# Variants of a minibinder against flagellar protein FlbT

The target is flagellar protein FlbT from Hyphomicrobiales.

Target sequence: MKPRGETGRSGQSGTMRLALKPQERLFVNGAVLRVDRKVGIELLNDVTFLMENHVLQPEETTTPLRQLYFVVQTMLIDPLQAARSRGLFDDLFAPTLRSFTNHEIIDGLLDLRAAIDQGRCFDGLKILRGLFAREAEIIGENRARARAFAAA

Starting binder sequence: SEEARRKAANIAHLRKTLKNMVYIGGEEGAREFARAALPLLNFSGMNFTKEELEEILEEVLEEVREEEEAQ

All structures and binding outcomes described here are computer predictions, not measurements.

Trial 1. The edit p.Tyr23Gln ranks far lower than the starting design, which serves as the reference until a variant outranks it. Tyr23, in the binder's first helix, lies against target Ile139 and Arg143, and its backbone hydrogen-bonds to Asn142. With glutamine, no reliable complex is predicted, which suggests that the ring's broad packing surface matters.

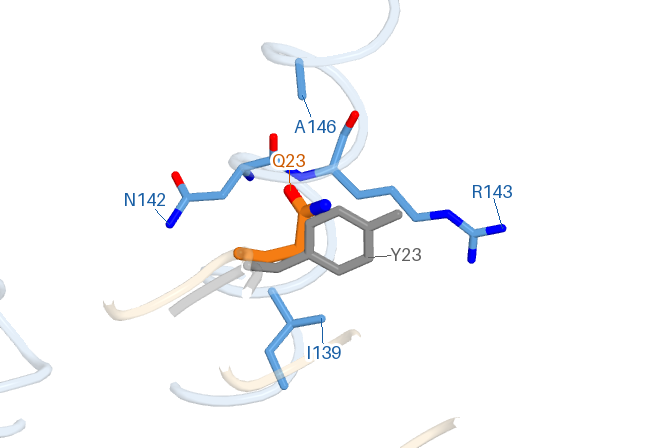
The edit p.Tyr23Gln on the reference pose, with the old side chain gray, the new one orange, and target Ile139, Asn142, Arg143 and Ala146 blue. Throughout, dashed lines are the polar contacts of just the one model drawn; some don't hold up in repeat predictions, and the text doesn't count them.

Trial 2. In the second helix, p.Glu32Trp leaves the ranking essentially unchanged. Glu32 touches target Pro95 and forms a salt bridge with Arg98, whereas tryptophan rests against Ala94, Pro95 and Arg98. The added packing may offset the lost charge pair. The edit is not kept.

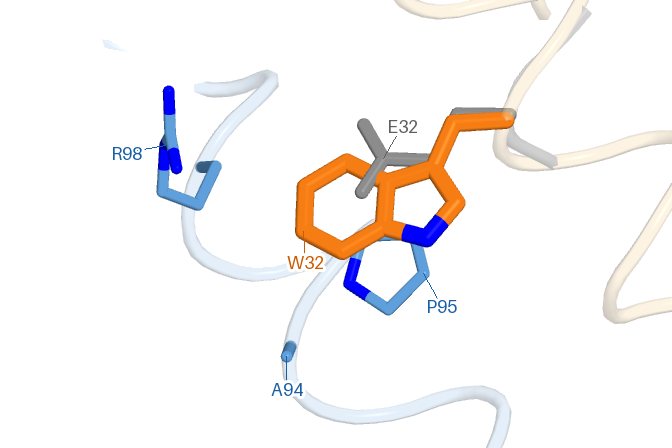
The edit p.Glu32Trp beside target Ala94, Pro95 and Arg98.

Trial 3. The p.Ile24Gln variant is predicted to bind far more weakly. Ile24, in the first helix, sits among target Pro64, Ser99, Phe100 and Ile139. A polar amide probably suits this largely nonpolar patch poorly, and the variant cannot be placed with confidence.

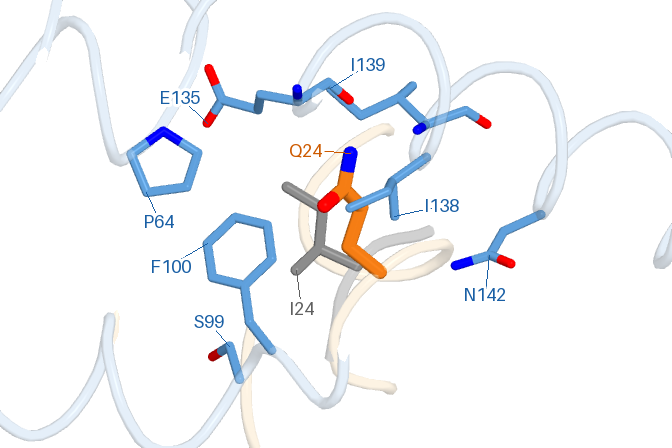
The edit p.Ile24Gln on the reference pose, near target Pro64, Ser99, Phe100 and Ile139.

Trial 4. The edit p.Met46Phe is expected to reduce affinity greatly. Met46, in the loop after the second helix, contacts target Pro58. Phenylalanine is also hydrophobic, yet the binding mode becomes uncertain, perhaps because a rigid ring cannot fit where flexible methionine does.

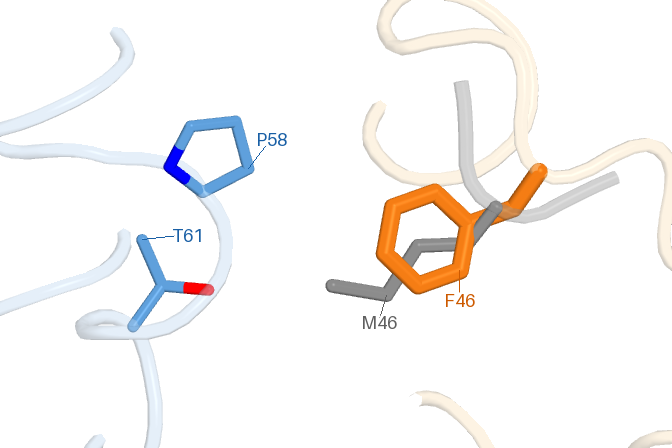
The edit p.Met46Phe on the reference pose, near target Pro58 and Thr61.

Trial 5. With p.Glu32Phe, the design ranks worse than the reference. Phenylalanine cannot form the salt bridge to target Arg98, and no dependable structure emerges. Since tryptophan is tolerated, the lost charge is not the whole explanation; the smaller ring may offer less packing in return.

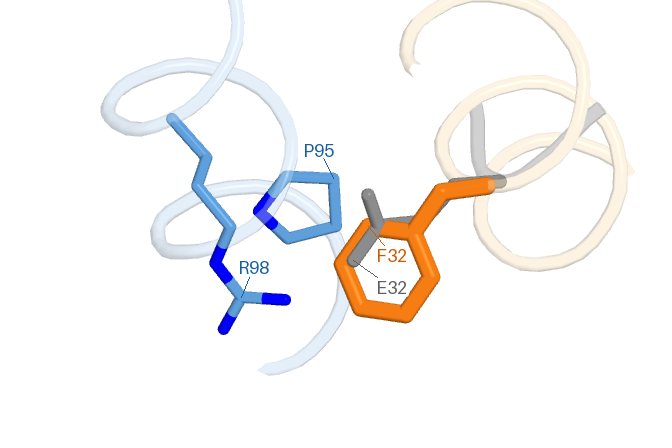
The edit p.Glu32Phe beside target Pro95 and Arg98.

Trial 6. The p.Ser44Gln variant is predicted to bind far more tightly and becomes the reference. Like serine, Gln44 in the second helix contacts target Pro58 and Phe70, but it adds a hydrogen bond to Thr61. The longer side chain appears to reach a polar partner that serine cannot, without giving up the existing packing.

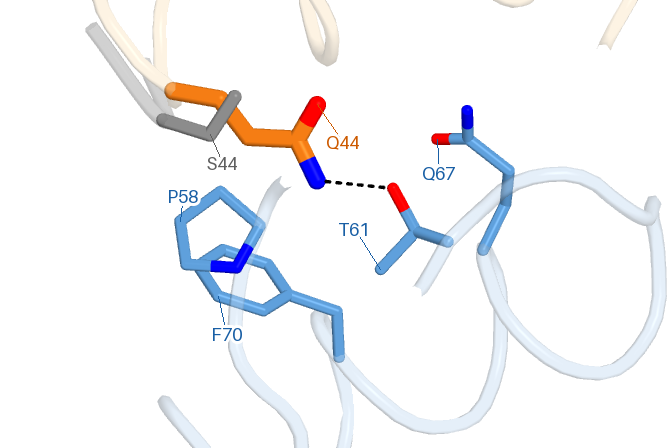
The edit p.Ser44Gln among target Pro58, Thr61, Gln67 and Phe70.

Trial 7. Made on the new reference, p.Ala36Val ranks far worse. Ala36, in the second helix, lies against target Leu92, and the valine variant has no convincing bound arrangement. The branched side chain may crowd a close fit, and valine also favors helices less than alanine does.

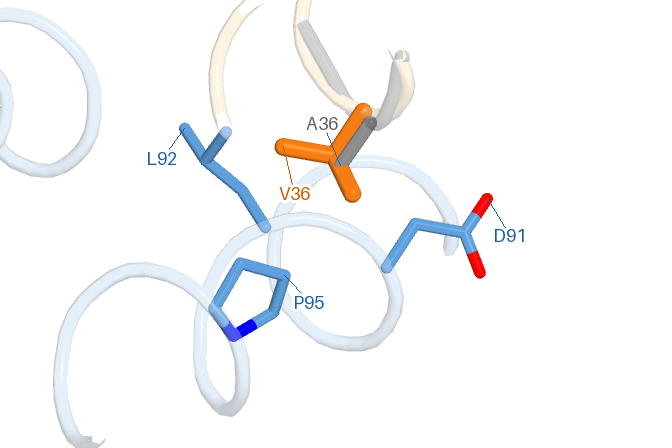
The edit p.Ala36Val on the reference pose, near target Asp91, Leu92 and Pro95.

Trial 8. The edit p.Gln71Asp ranks about level with the reference and is not carried forward. Gln71, the binder's last residue, rests on target Ala150, while aspartate only grazes Ala150 and Ala151. This terminal packing seems to contribute little.

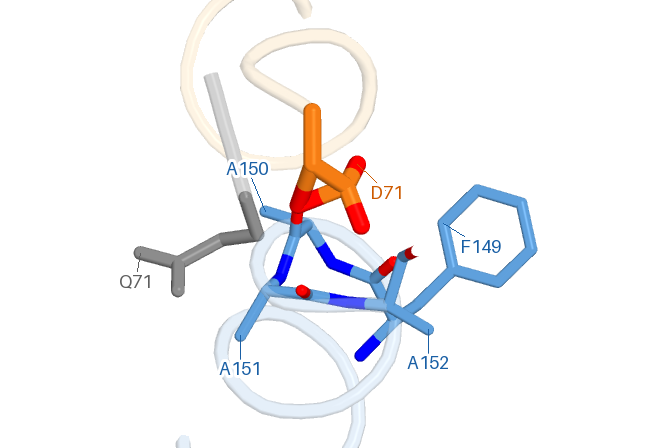
The edit p.Gln71Asp near target Ala150 and Ala151, with the old binder laid onto the new pose.

Trial 9. The p.Tyr23Arg variant is expected to be a much weaker binder. In the reference, Tyr23 meets target Ile139, Asn142 and Arg143; with arginine, the complex is no longer reliably modelled. Repulsion from Arg143 may contribute, but loss of the aromatic ring would account for the glutamine result as well.

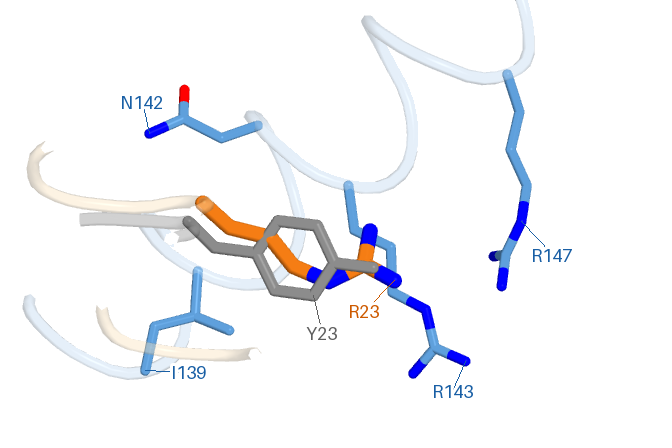
The edit p.Tyr23Arg on the reference pose, near target Ile139, Asn142, Arg143 and Arg147.

Trial 10. Introducing p.Gly25Gln gives a design that ranks far lower. Gly25, in the first helix, only brushes target Ser99, and the variant's placement is uncertain. There may be no room for a side chain here, either against the target or within the binder's fold.

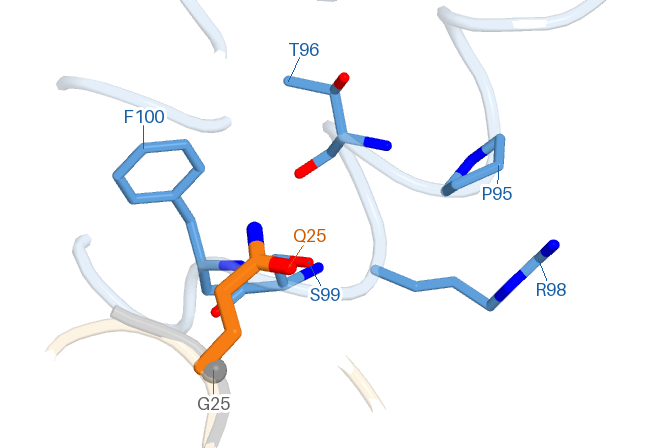
The edit p.Gly25Gln on the reference pose, near target Pro95, Arg98 and Ser99.

Trial 11. The edit p.His13Ser is expected to reduce affinity. His13, in the first helix, leans on target Glu59 and Thr62, and serine trades this packing for a hydrogen bond to the Glu59 backbone. Binder Thr17 also gains a hydrogen bond to the backbone of target Thr61, and binder Gln71 a contact with target Arg147. These gains apparently do not make up for the histidine ring.

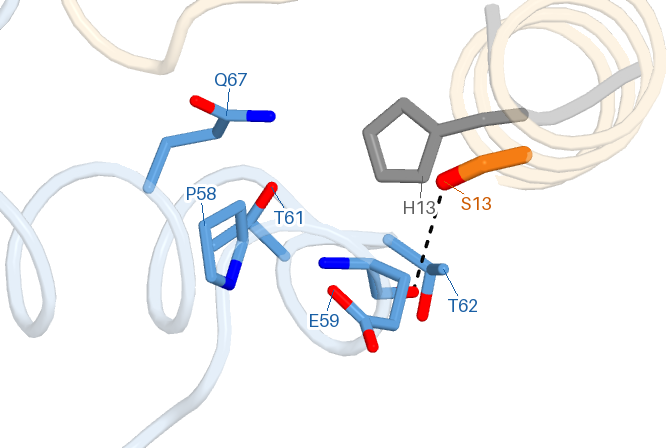
The edit p.His13Ser beside target Glu59, Thr61 and Thr62.

Trial 12. With p.Ile24Lys, the design is predicted to bind much more weakly. No trustworthy interface replaces the contacts of Ile24 with target Pro64, Ser99, Phe100 and Ile139. As with glutamine, the likely cost is burying a polar group, now a charged one, in hydrophobic surroundings.

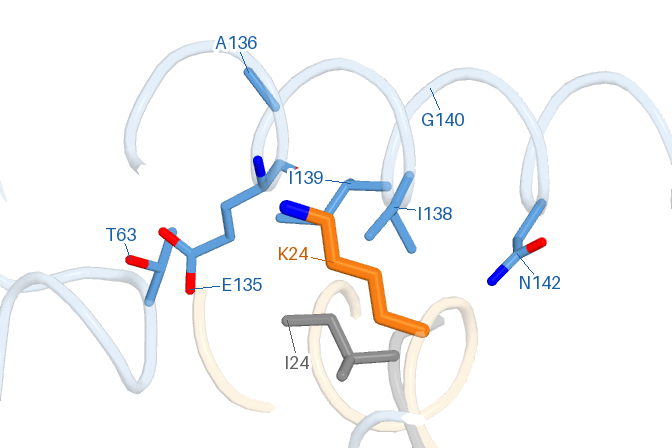
The edit p.Ile24Lys on the reference pose, near target Thr63, Glu135, Ile138 and Ile139.

Trial 13. The p.Pro39Trp variant ranks lower than the reference. Pro39, in the second helix, scarcely reaches target Leu88, whereas tryptophan lies against both Arg84 and Leu88. The extra contact does not explain the decline; removing proline may alter the local shape of the helix.

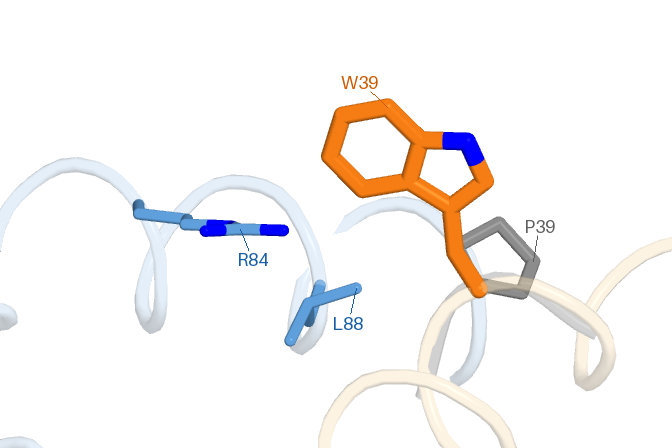
The edit p.Pro39Trp beside target Arg84 and Leu88.

Trial 14. The edit p.Glu32Lys is expected to reduce affinity sharply. It puts a positive charge where glutamate pairs with target Arg98, and no well-defined complex results. Charge repulsion would explain why lysine fares worse than either uncharged aromatic residue.

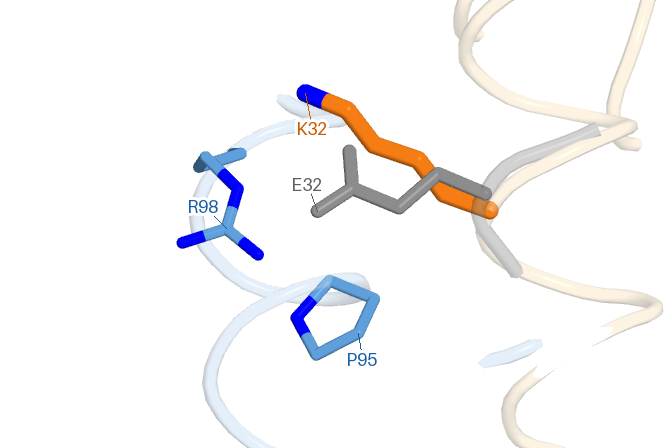
The edit p.Glu32Lys on the reference pose, near target Pro95 and Arg98.

Trial 15. The edit p.Phe33Leu is expected to enhance affinity and joins p.Ser44Gln in the reference. Phe33, in the second helix, contacts target Pro64, Gln67 and Leu92. Leucine keeps Pro64 and exchanges the others for Pro95, Thr96 and Ser99, while binder Asn20 gains contact with target Thr63. The smaller, still hydrophobic side chain may let the two surfaces settle together better.

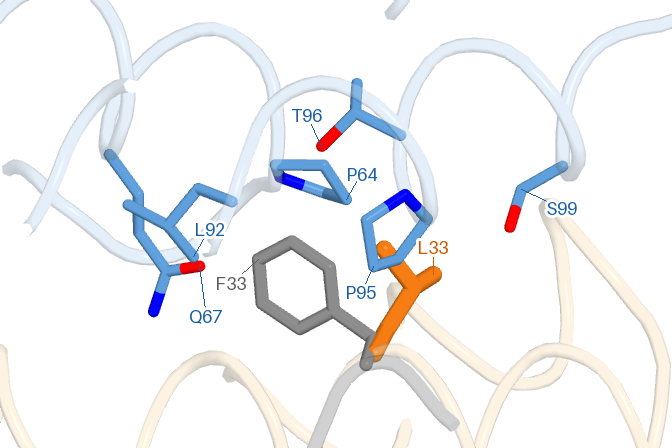
The edit p.Phe33Leu among target Pro64, Gln67, Leu92, Pro95, Thr96 and Ser99.

Trial 16. Against the updated reference, p.Gly25Met ranks far worse. Gly25 again makes only glancing contact with target Ser99, and the variant cannot be positioned reliably. Both a polar and a nonpolar replacement fare badly, pointing to limited space or a backbone preference for glycine.

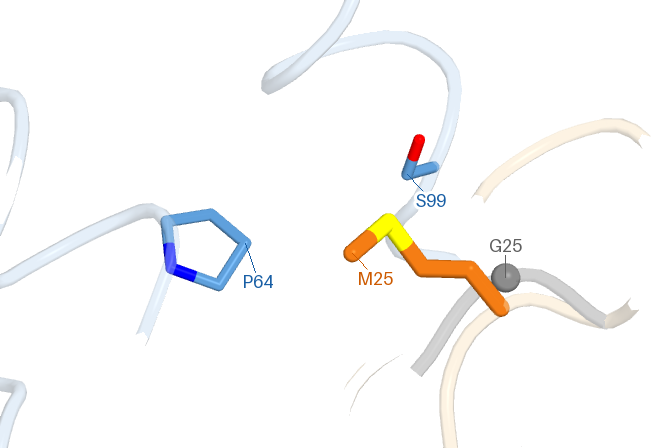
The edit p.Gly25Met on the reference pose, near target Pro64 and Ser99.

Trial 17. The p.Gln71Tyr variant is expected to be a far weaker binder. Gln71 touches target Ala151 in the reference, and tyrosine leaves the binding mode unresolved. The contacts do not explain so large an effect at a position that tolerates aspartate.

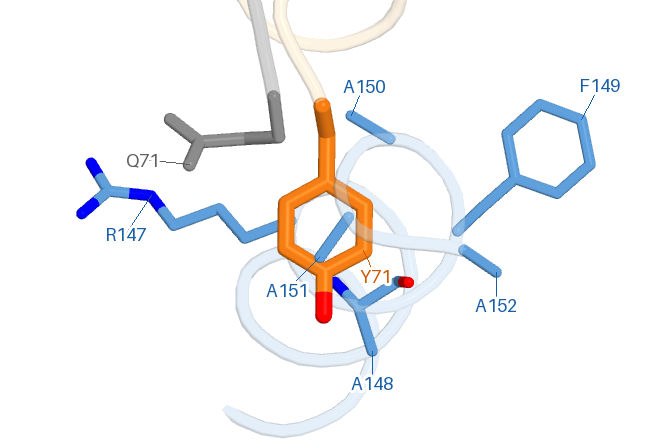
The edit p.Gln71Tyr on the reference pose, near target Arg147, Ala150 and Ala151.

The best design overall carries p.Ser44Gln and p.Phe33Leu. It ranks far higher than the starting design, and its interface is predicted with confidence.

Final binder sequence: SEEARRKAANIAHLRKTLKNMVYIGGEEGARELARAALPLLNFQGMNFTKEELEEILEEVLEEVREEEEAQ

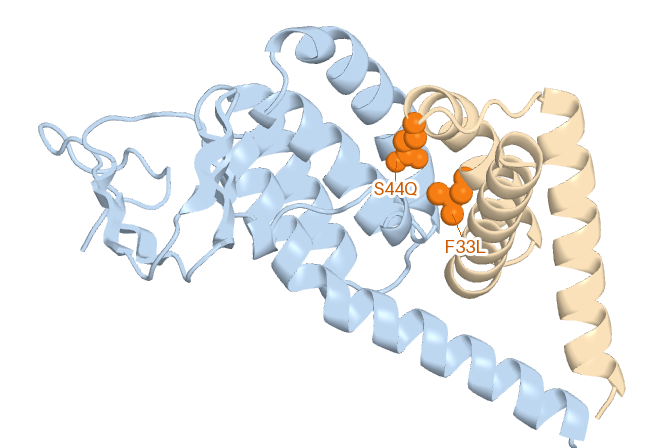
The whole final complex, with the target pale blue, the binder pale orange, and the side chains from p.Phe33Leu and p.Ser44Gln as orange spheres.

Against FlbT, the predictions favor a closely fitted hydrophobic surface on the binder's first two helices, supported by well-placed polar groups. In the first helix, they prefer aromatic Tyr23 against target Ile139 and Arg143, aliphatic Ile24 among target Pro64, Phe100 and Ile139, and the His13 ring beside target Glu59. In the second, they prefer leucine to phenylalanine at position 33, small Ala36 against target Leu92, and Gln44, long enough to hydrogen-bond to target Thr61. Binder position 32 accepts either glutamate, which pairs with target Arg98, or tryptophan, which lies against it.

Other modelled contacts are untested by edits. Binder Lys16, Thr17 and Asn20 engage target Thr62, with Asn20 hydrogen-bonding to its backbone, while binder Leu40 and Phe43 cover the target patch around Phe70, Val71 and Leu88.

The predictions argue against replacing binder Tyr23 or Ile24 with flexible polar or charged residues, placing a positive charge or phenylalanine at position 32, enlarging Gly25 or Ala36, and introducing bulky aromatic rings at positions 39, 46 or 71. Added contacts alone do not ensure a higher rank: a new hydrogen bond is favored here when the packing around it is preserved.